# A nanobody against a DUF86 domain-containing protein

An arginine, with its long hydrocarbon stem and positively charged tip, stood on the largely helical face of this target, a DUF86 domain-containing protein from an unclassified Agreia. Around it lay a mixture of nonpolar and charged side chains. All structures and outcomes here were computed, and none was measured in an assay.

Target sequence: MTDEQRARFRAIDPDDARPAQLKVSVTAELVMHMQELVVDSAAIVEAGADVFLSDGGRLARHAADAIIIKFHELADRMPMEVQERHPDISWTDLRGMRNRLGHNYRQTDYRIVWTTLTKDLPAIAASVRGES

Starting nanobody: DVQLVESGGGLVQPGGSLRLSCAYSGSISSILLIDWYRQAPGKERELVAGIIIYSLVGADSTNYADSVKGRFTISRDSAKNTVYLQMNSLKPEDTAVYYCNAKVDRGGGNYHYWGQGTQVTVSS

Computed backbone of the complex, before any changes:
């Protein structure tokens, strides 16, 4: 979660003495969860491509698959008008990545997954950050 | 289907340069990445360089075998549907048939398409 998301979202206790509660839109929640997934990927990214692609990187590759699948699920729930405001994102190809990871795991070229984690997911999360 | 045609090979002296071209056609929107491989006589085919065309946002990503880093550069001209391999500071050990390969995602399967190859010979 980014500092900006933390500042815009807080847990609210429904005590009667409290001022009016801050509402968080569905879109804002989706964006926040996307940013959390990018944060979750940090250890994988920091270890570098050589480690990720090596025999010793197998668990990191499983974690990367899960992160991308979860990121896709959030993108799938994004309102169509939000998607239309971001035509530089290939929402269709993001959906296609999920299907490849779910069905063709053993045949996946993990150079593509590495690019998705290190370039695409952070760029998408940053692009939609203003929608929250 | 995807078709690949390599060109630009030839005979060159050590220290020289060549640029290989890989023209791709057909179902090009399904291409995920394009690789250059090479095969020297009596050796196994090895990956030389790759360019990831599939991108959710932004520019292509590239990767190289350690033996060619700093000497070879892969690039793409999307308007011409062509991937290039610029080979500088060529050495006799770079002598091989160079093949272009496209990895394609189609119907949930991963497919490879190969060109016919182009010969590069580095010799005095």
């Amino acid at each position: 979660m980014t500092d900006e998301q933390r500042a815009r979202f807080r847990a609210i206790d429904p005590d009667d003495a409290r001022p009016a509660q801050l509402k968080v839109s569905v879109t804002a929640e989706l964006v926040m969860h996307m940013q959390e997934l990018v944060v979750d990927s940090a250890a994988i990214v920091e270890a570098g491509a050589d480690v990720f692609l090596s025999d010793g990187g197998r668990l990191a590759r499983h974690a990367a698959d899960a992160i991308i699948i979860k990121f896709h699920e959030l993108a799938d729930r994004m309102p169509m008008e939000v998607q239309e405001r971001h035509p530089d994102i290939s929402w269709t190809d993001l959906r296609g990545m999920r299907n490849r990871l779910g069905h063709n795991y053993r045949q996946t070229d993990y150079r593509i997954v590495w690019t998705t984690l290190t370039k695409d997911l952070p760029a998408i999360a940053a692009s939609v950050r203003g929608e929250s | 289907d995807v078709q690949l045609v390599e060109s630009g090979g030839g005979l060159v002296q050590p220290g020289g340069s060549l640029r290989l071209s890989c023209a791709y056609s057909g179902s090009i929107s399904s291409i995920l990445l394009i690789d250059w491989y090479r095969q020297a006589p009596g050796k196994e085919r090895e990956l030389v360089a790759g360019i990831i065309i599939y991108s959710l946002v932004g520019a292509d990503s590239t990767n190289y075998a350690d033996s060619v880093k700093g000497r070879f550069t892969i690039s793409r001209d999307s308007a011409k549907n062509t991937v290039y391999l610029q080979m500088n500071s060529l050495k006799p050990e770079d002598t091989a048939v160079y093949y272009c390969n496209a990895k394609v995602d189609r119907g949930g399967g991963n497919y490879h398409y190969w060109g016919q190859g182009t010969q590069v010979t580095v010799s005095s």

Numbering ran sequentially along each chain. Every replacement was made in the nanobody and compared with the best design so far, called the reference.

## Round 1: D to Q at position 105

Against the starting design, D to Q at position 105 lost in predicted binding. In CDR3, D105 had rested against target R100 and formed a salt bridge with it. Glutamine is longer and uncharged, but it received no reliable placement, so its contacts could not be read.

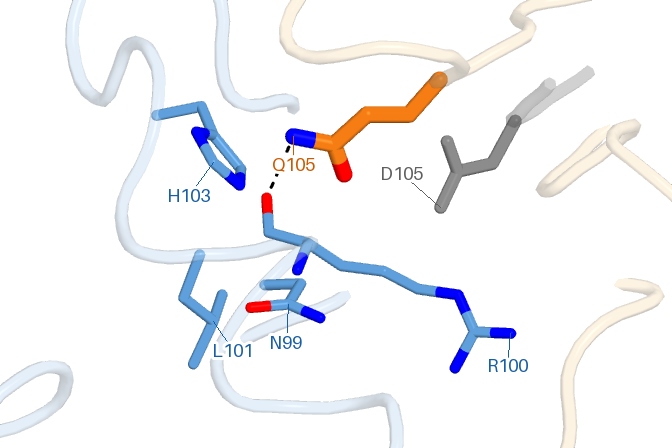
D to Q at position 105 beside target R100 and H103, with the old side chain gray, the new one orange and target residues blue. In every panel, a dashed line is a polar contact in that particular model; the description keeps to bonds found in a majority of the models.

## Round 2: D to S at position 105

Incorporating D to S at position 105 left predicted affinity about the same, and the reference stayed. Serine still lay against target R100, exchanging the salt bridge for a hydrogen bond to its backbone. The charge therefore seemed dispensable, and a short polar side chain may have mattered more.

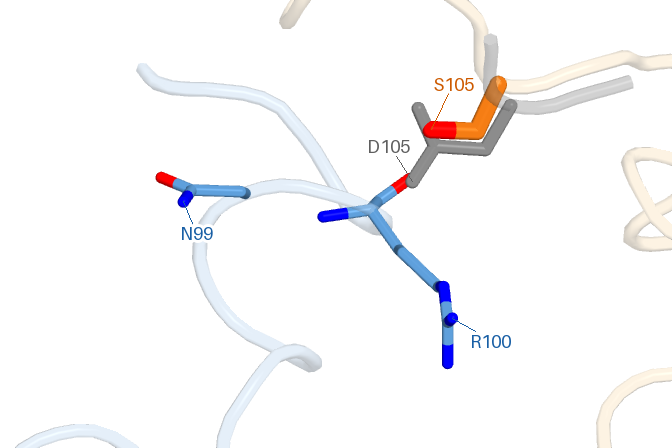
D to S at position 105, with target N99 and R100.

## Round 3: Y to F at position 54

Y to F at position 54 was a predicted improvement and became the reference. This CDR2 ring kept its contacts with target D93, M97 and I112 but gave up a hydrogen bond to the D93 backbone. Burying a hydroxyl means stripping away its water, a cost that this bond perhaps had not repaid.

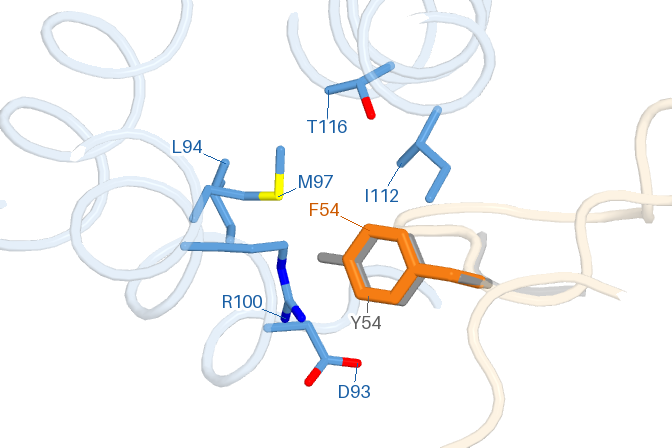
Y to F at position 54, with target D93, M97, R100 and I112.

## Round 4: N to E at position 110

With N to E at position 110, the advantage in predicted binding went strongly to the variant, which became the reference. The CDR3 asparagine had hydrogen-bonded to target Q107. Glutamate formed a salt bridge with target R100, lay against Q107 and T108, and hydrogen-bonded to the D109 backbone. Its extra reach and charge plausibly suited the space between the arginine and this loop.

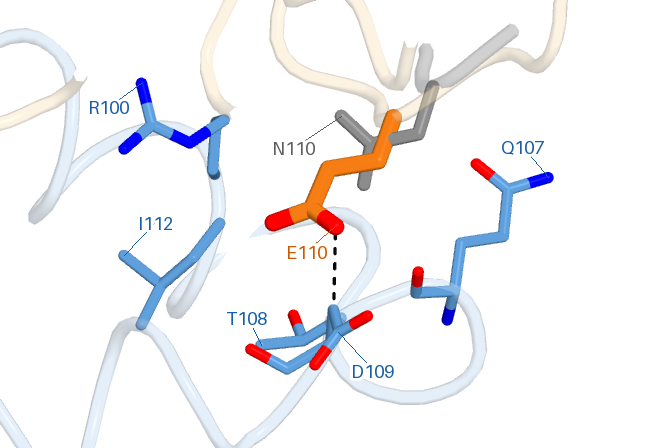
N to E at position 110, with target R100, Q107, T108 and D109.

## Round 5: L to D at position 32, F to N at 54, E to T at 110

Incorporating L to D at position 32, F to N at 54 and E to T at 110 sharply reduced predicted affinity. None of the new residues could be placed with confidence. The set removed the CDR1 leucine that had touched target R100 and I112, the ring on M97 and the glutamate's salt bridge, so no single cause could be assigned.

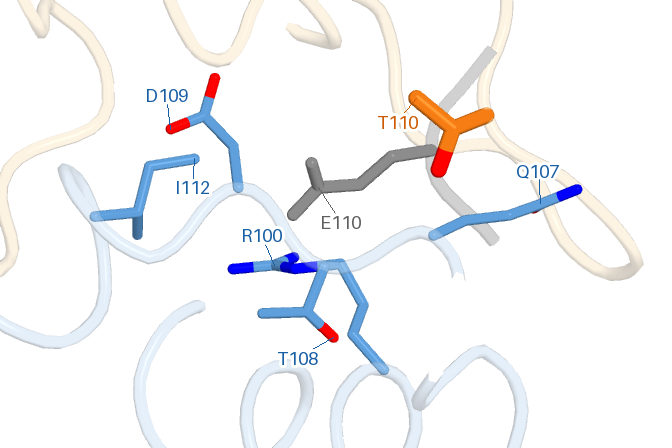
E to T at position 110, with target R100, Q107, T108 and D109.

## Round 6: I to V at position 52

I to V at position 52 was neutral in the prediction and was not adopted. In CDR2, isoleucine had touched target R111, while the smaller valine also met I112 and T115. Hydrogen bonding to target K119 shifted from binder S55 and A59 to D60, suggesting that the loop resettled without net gain.

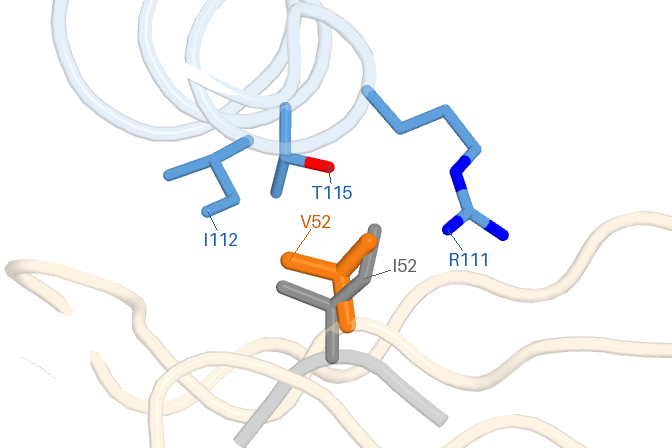
I to V at position 52, with target R111, I112 and T115.

## Round 7: L to F at position 56

Against L to F at position 56, the reference held a large advantage in predicted binding. The CDR2 leucine had nestled among target D93, L94, D120 and I124, its backbone hydrogen-bonded to S90 and D120. Phenylalanine kept all this and reached M97 and T116, but binder S55 and A59 lost their bonds to target K119. The ring may have been too bulky, although those bonds had also vanished harmlessly in round 6.

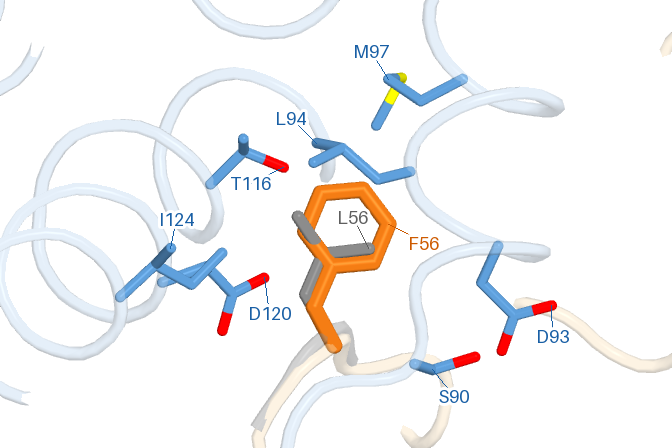
L to F at position 56, with target L94, M97, T116, D120 and I124.

## Round 8: I to V at position 52, I to L at 53, H to N at 112

Incorporating I to V at position 52, I to L at 53 and H to N at 112 raised predicted affinity, and all three entered the reference. V52 again met target R111, I112 and T115, and binder F54 gained contact with target R100. Binder positions 53 and 112 made no lasting target contact before or after. Since valine alone had been neutral, the gain presumably needed at least one of its companions, but the contacts did not show how.

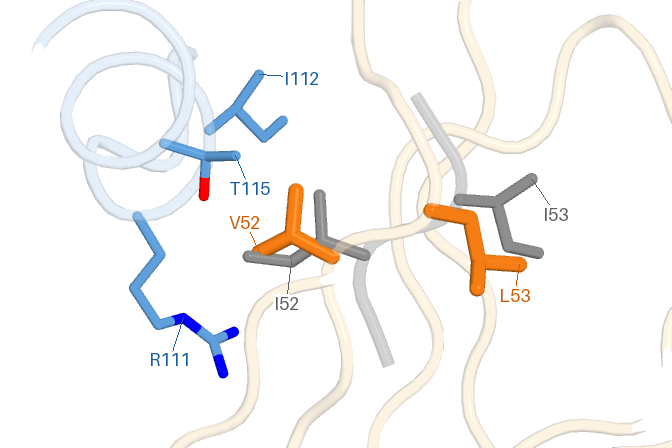
I to V at position 52 and I to L at 53, with target R111, I112 and T115.

## Round 9: F to E at position 54

F to E at position 54 was a large predicted setback. Glutamate formed a salt bridge with target R100 but abandoned the ring's packing and brought negative charge close to target D93. The ion pair apparently could not compensate for that repulsion and the lost cover over M97 and I112.

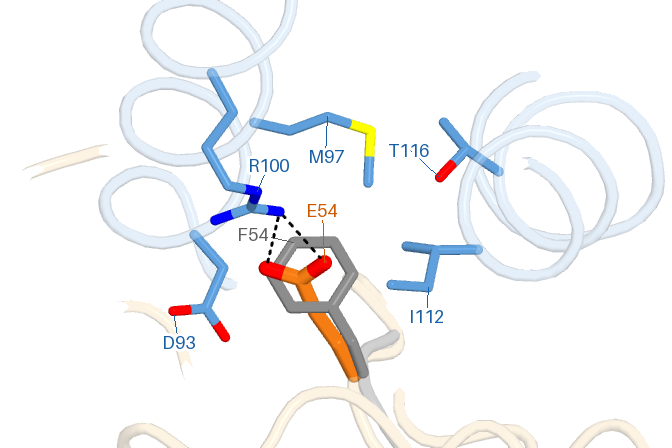
F to E at position 54, with target D93, M97, R100 and I112.

## Round 10: A to I at position 59

A to I at position 59 tied with the reference in predicted binding and was not kept. The CDR2 alanine had only grazed target K119. Isoleucine settled against it, but the backbone of binder D60 lost its hydrogen bond to that lysine, perhaps cancelling the gain.

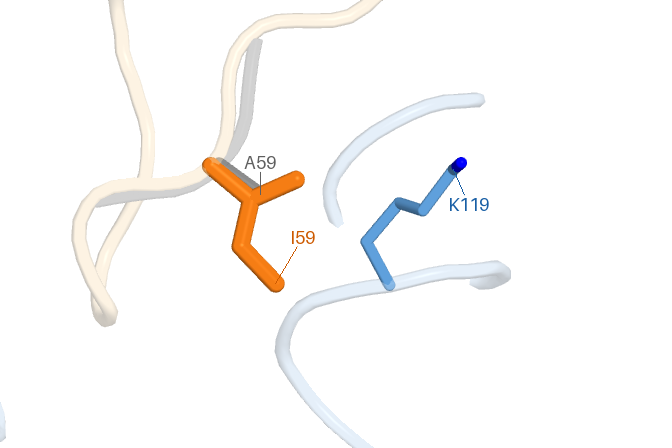
A to I at position 59, with target K119.

## Round 11: F to G at position 54

Incorporating F to G at position 54 greatly reduced predicted affinity. Glycine kept none of the ring's contacts with target D93, M97, R100 and I112. Because it introduced no charge, the result pointed to lost packing as costly in itself, though a looser loop may have contributed.

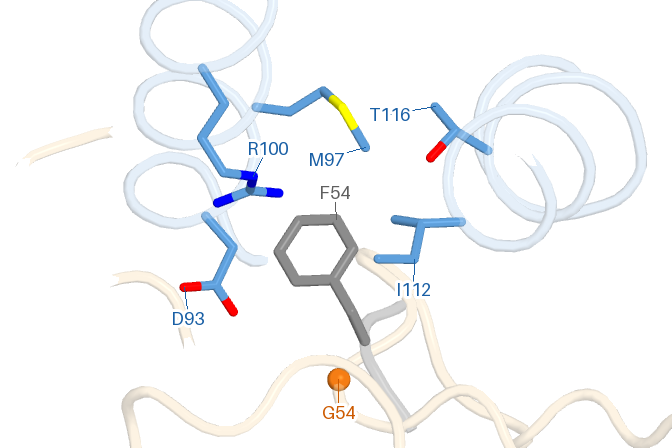
F to G at position 54, with target D93, M97, R100 and I112.

## Round 12: G to L at position 109

G to L at position 109 made little predicted difference, and the reference stood. The CDR3 glycine had brushed target Q107, whereas leucine lay against N104. That polar neighbour probably offered little reward for a hydrocarbon side chain.

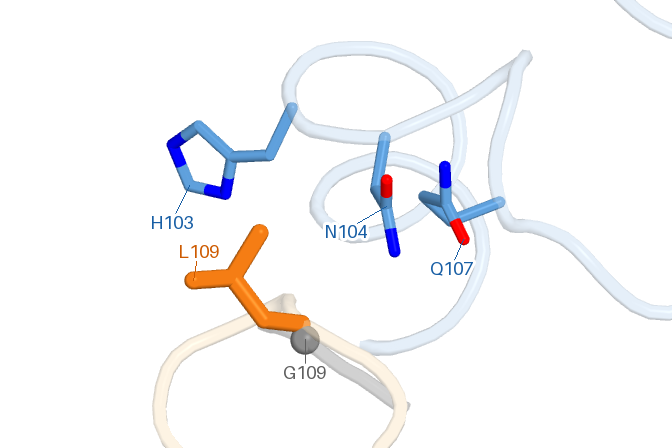
G to L at position 109, with target H103, N104 and Q107.

## Round 13: F to M at position 54, S to Y at 55, G to S at 108

The variant with F to M at position 54, S to Y at 55 and G to S at 108 fell far behind in predicted binding. Of the ring's partners, methionine retained only target M97. Tyrosine lost the serine's hydrogen bond to target D120, and position 108 in CDR3 lost its faint contact with R100 and H103. Losing the ring fitted earlier rounds, but its share was not isolated.

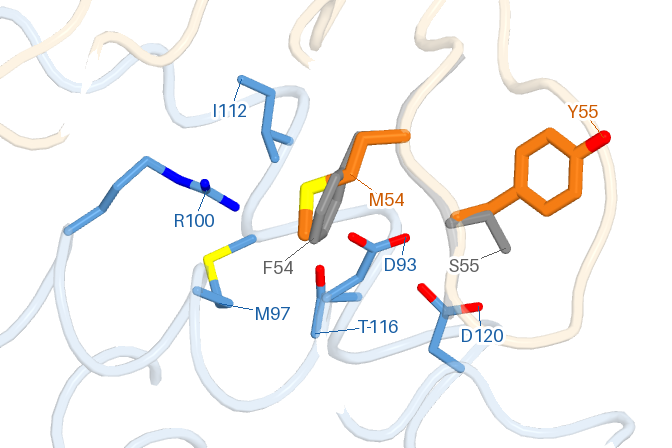
F to M at position 54 and S to Y at 55, with target M97, R100, I112 and D120.

## Round 14: L to I at position 33, V to A at 57, A to L at 59

Incorporating L to I at position 33, V to A at 57 and A to L at 59 lowered predicted affinity. In CDR1, I33 added target R111 to its contacts with D109 and I112, while L59 leaned on K119. A57 lost the valine's packing on target D120 and A123, though its backbone bonded to D120. Binder F54 and D105 also stopped packing against target R100. Together, the losses seemingly outweighed the additions.

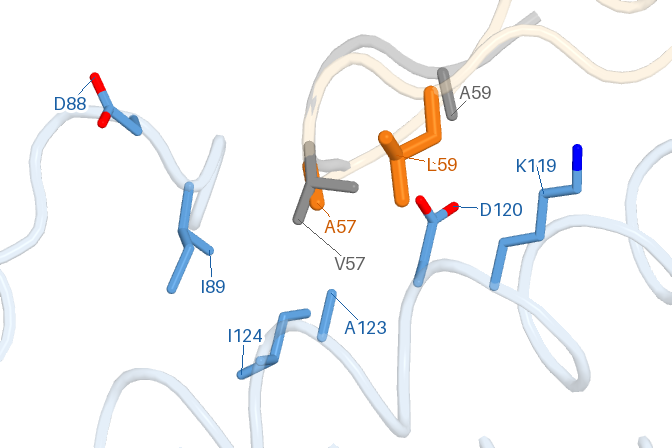
V to A at position 57 and A to L at 59, with target K119, D120 and A123.

## Round 15: L to I at position 32, S to A at 55, L to Q at 56

L to I at position 32, S to A at 55 and L to Q at 56 together brought a large predicted setback, with no dependable placement for any of them. The set reshaped the side chain on target R100 and I112, removed the hydroxyl bonded to D120, and made the residue beside L94 and I124 polar. Any of these could have contributed.

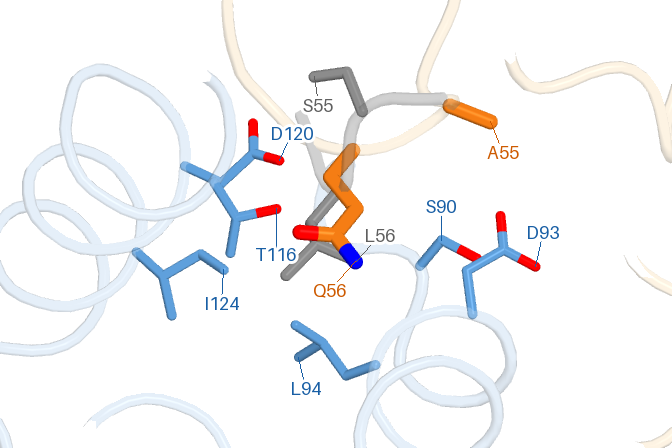
L to Q at position 56 and S to A at 55, with target L94, D120 and I124.

## The final design

The best design came from round 8 and carried V52, L53, F54, E110 and N112. Its interface was confidently modelled, and its predicted binding far exceeded that of the start.

Final nanobody: DVQLVESGGGLVQPGGSLRLSCAYSGSISSILLIDWYRQAPGKERELVAGIVLFSLVGADSTNYADSVKGRFTISRDSAKNTVYLQMNSLKPEDTAVYYCNAKVDRGGGEYNYWGQGTQVTVSS

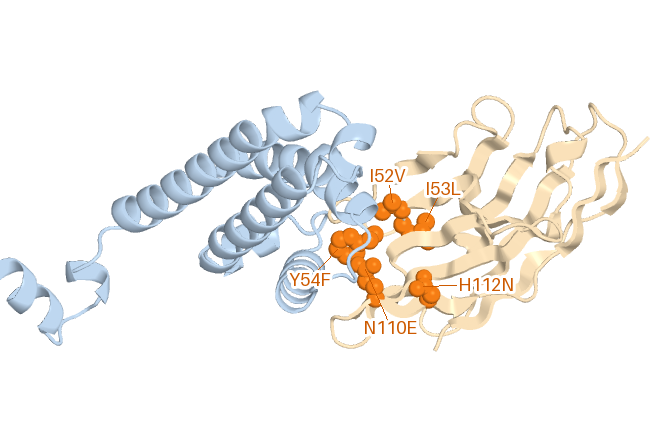
The final complex, with the target pale blue, the binder pale orange and side chains that differed from the start as orange spheres.

## What the target asked of a binder

The predictions favored a nonpolar core in CDR2: phenylalanine at binder position 54, covering target M97 and I112, and leucine at 56, beside L94 and I124. Glutamate was preferred at binder position 110, where it held the target's Q107 to D109 loop, although its salt bridge to R100 was absent from the final model. Binder position 105 accepted short polar side chains, aspartate or serine, against R100. Binder L32, L33, S55 and V57 also carried contacts but were never varied alone.

The predictions argued against an acid or glycine at 54, phenylalanine at 56 and glutamine at 105. Added bulk at binder positions 59 and 109 made new contacts but brought no predicted benefit.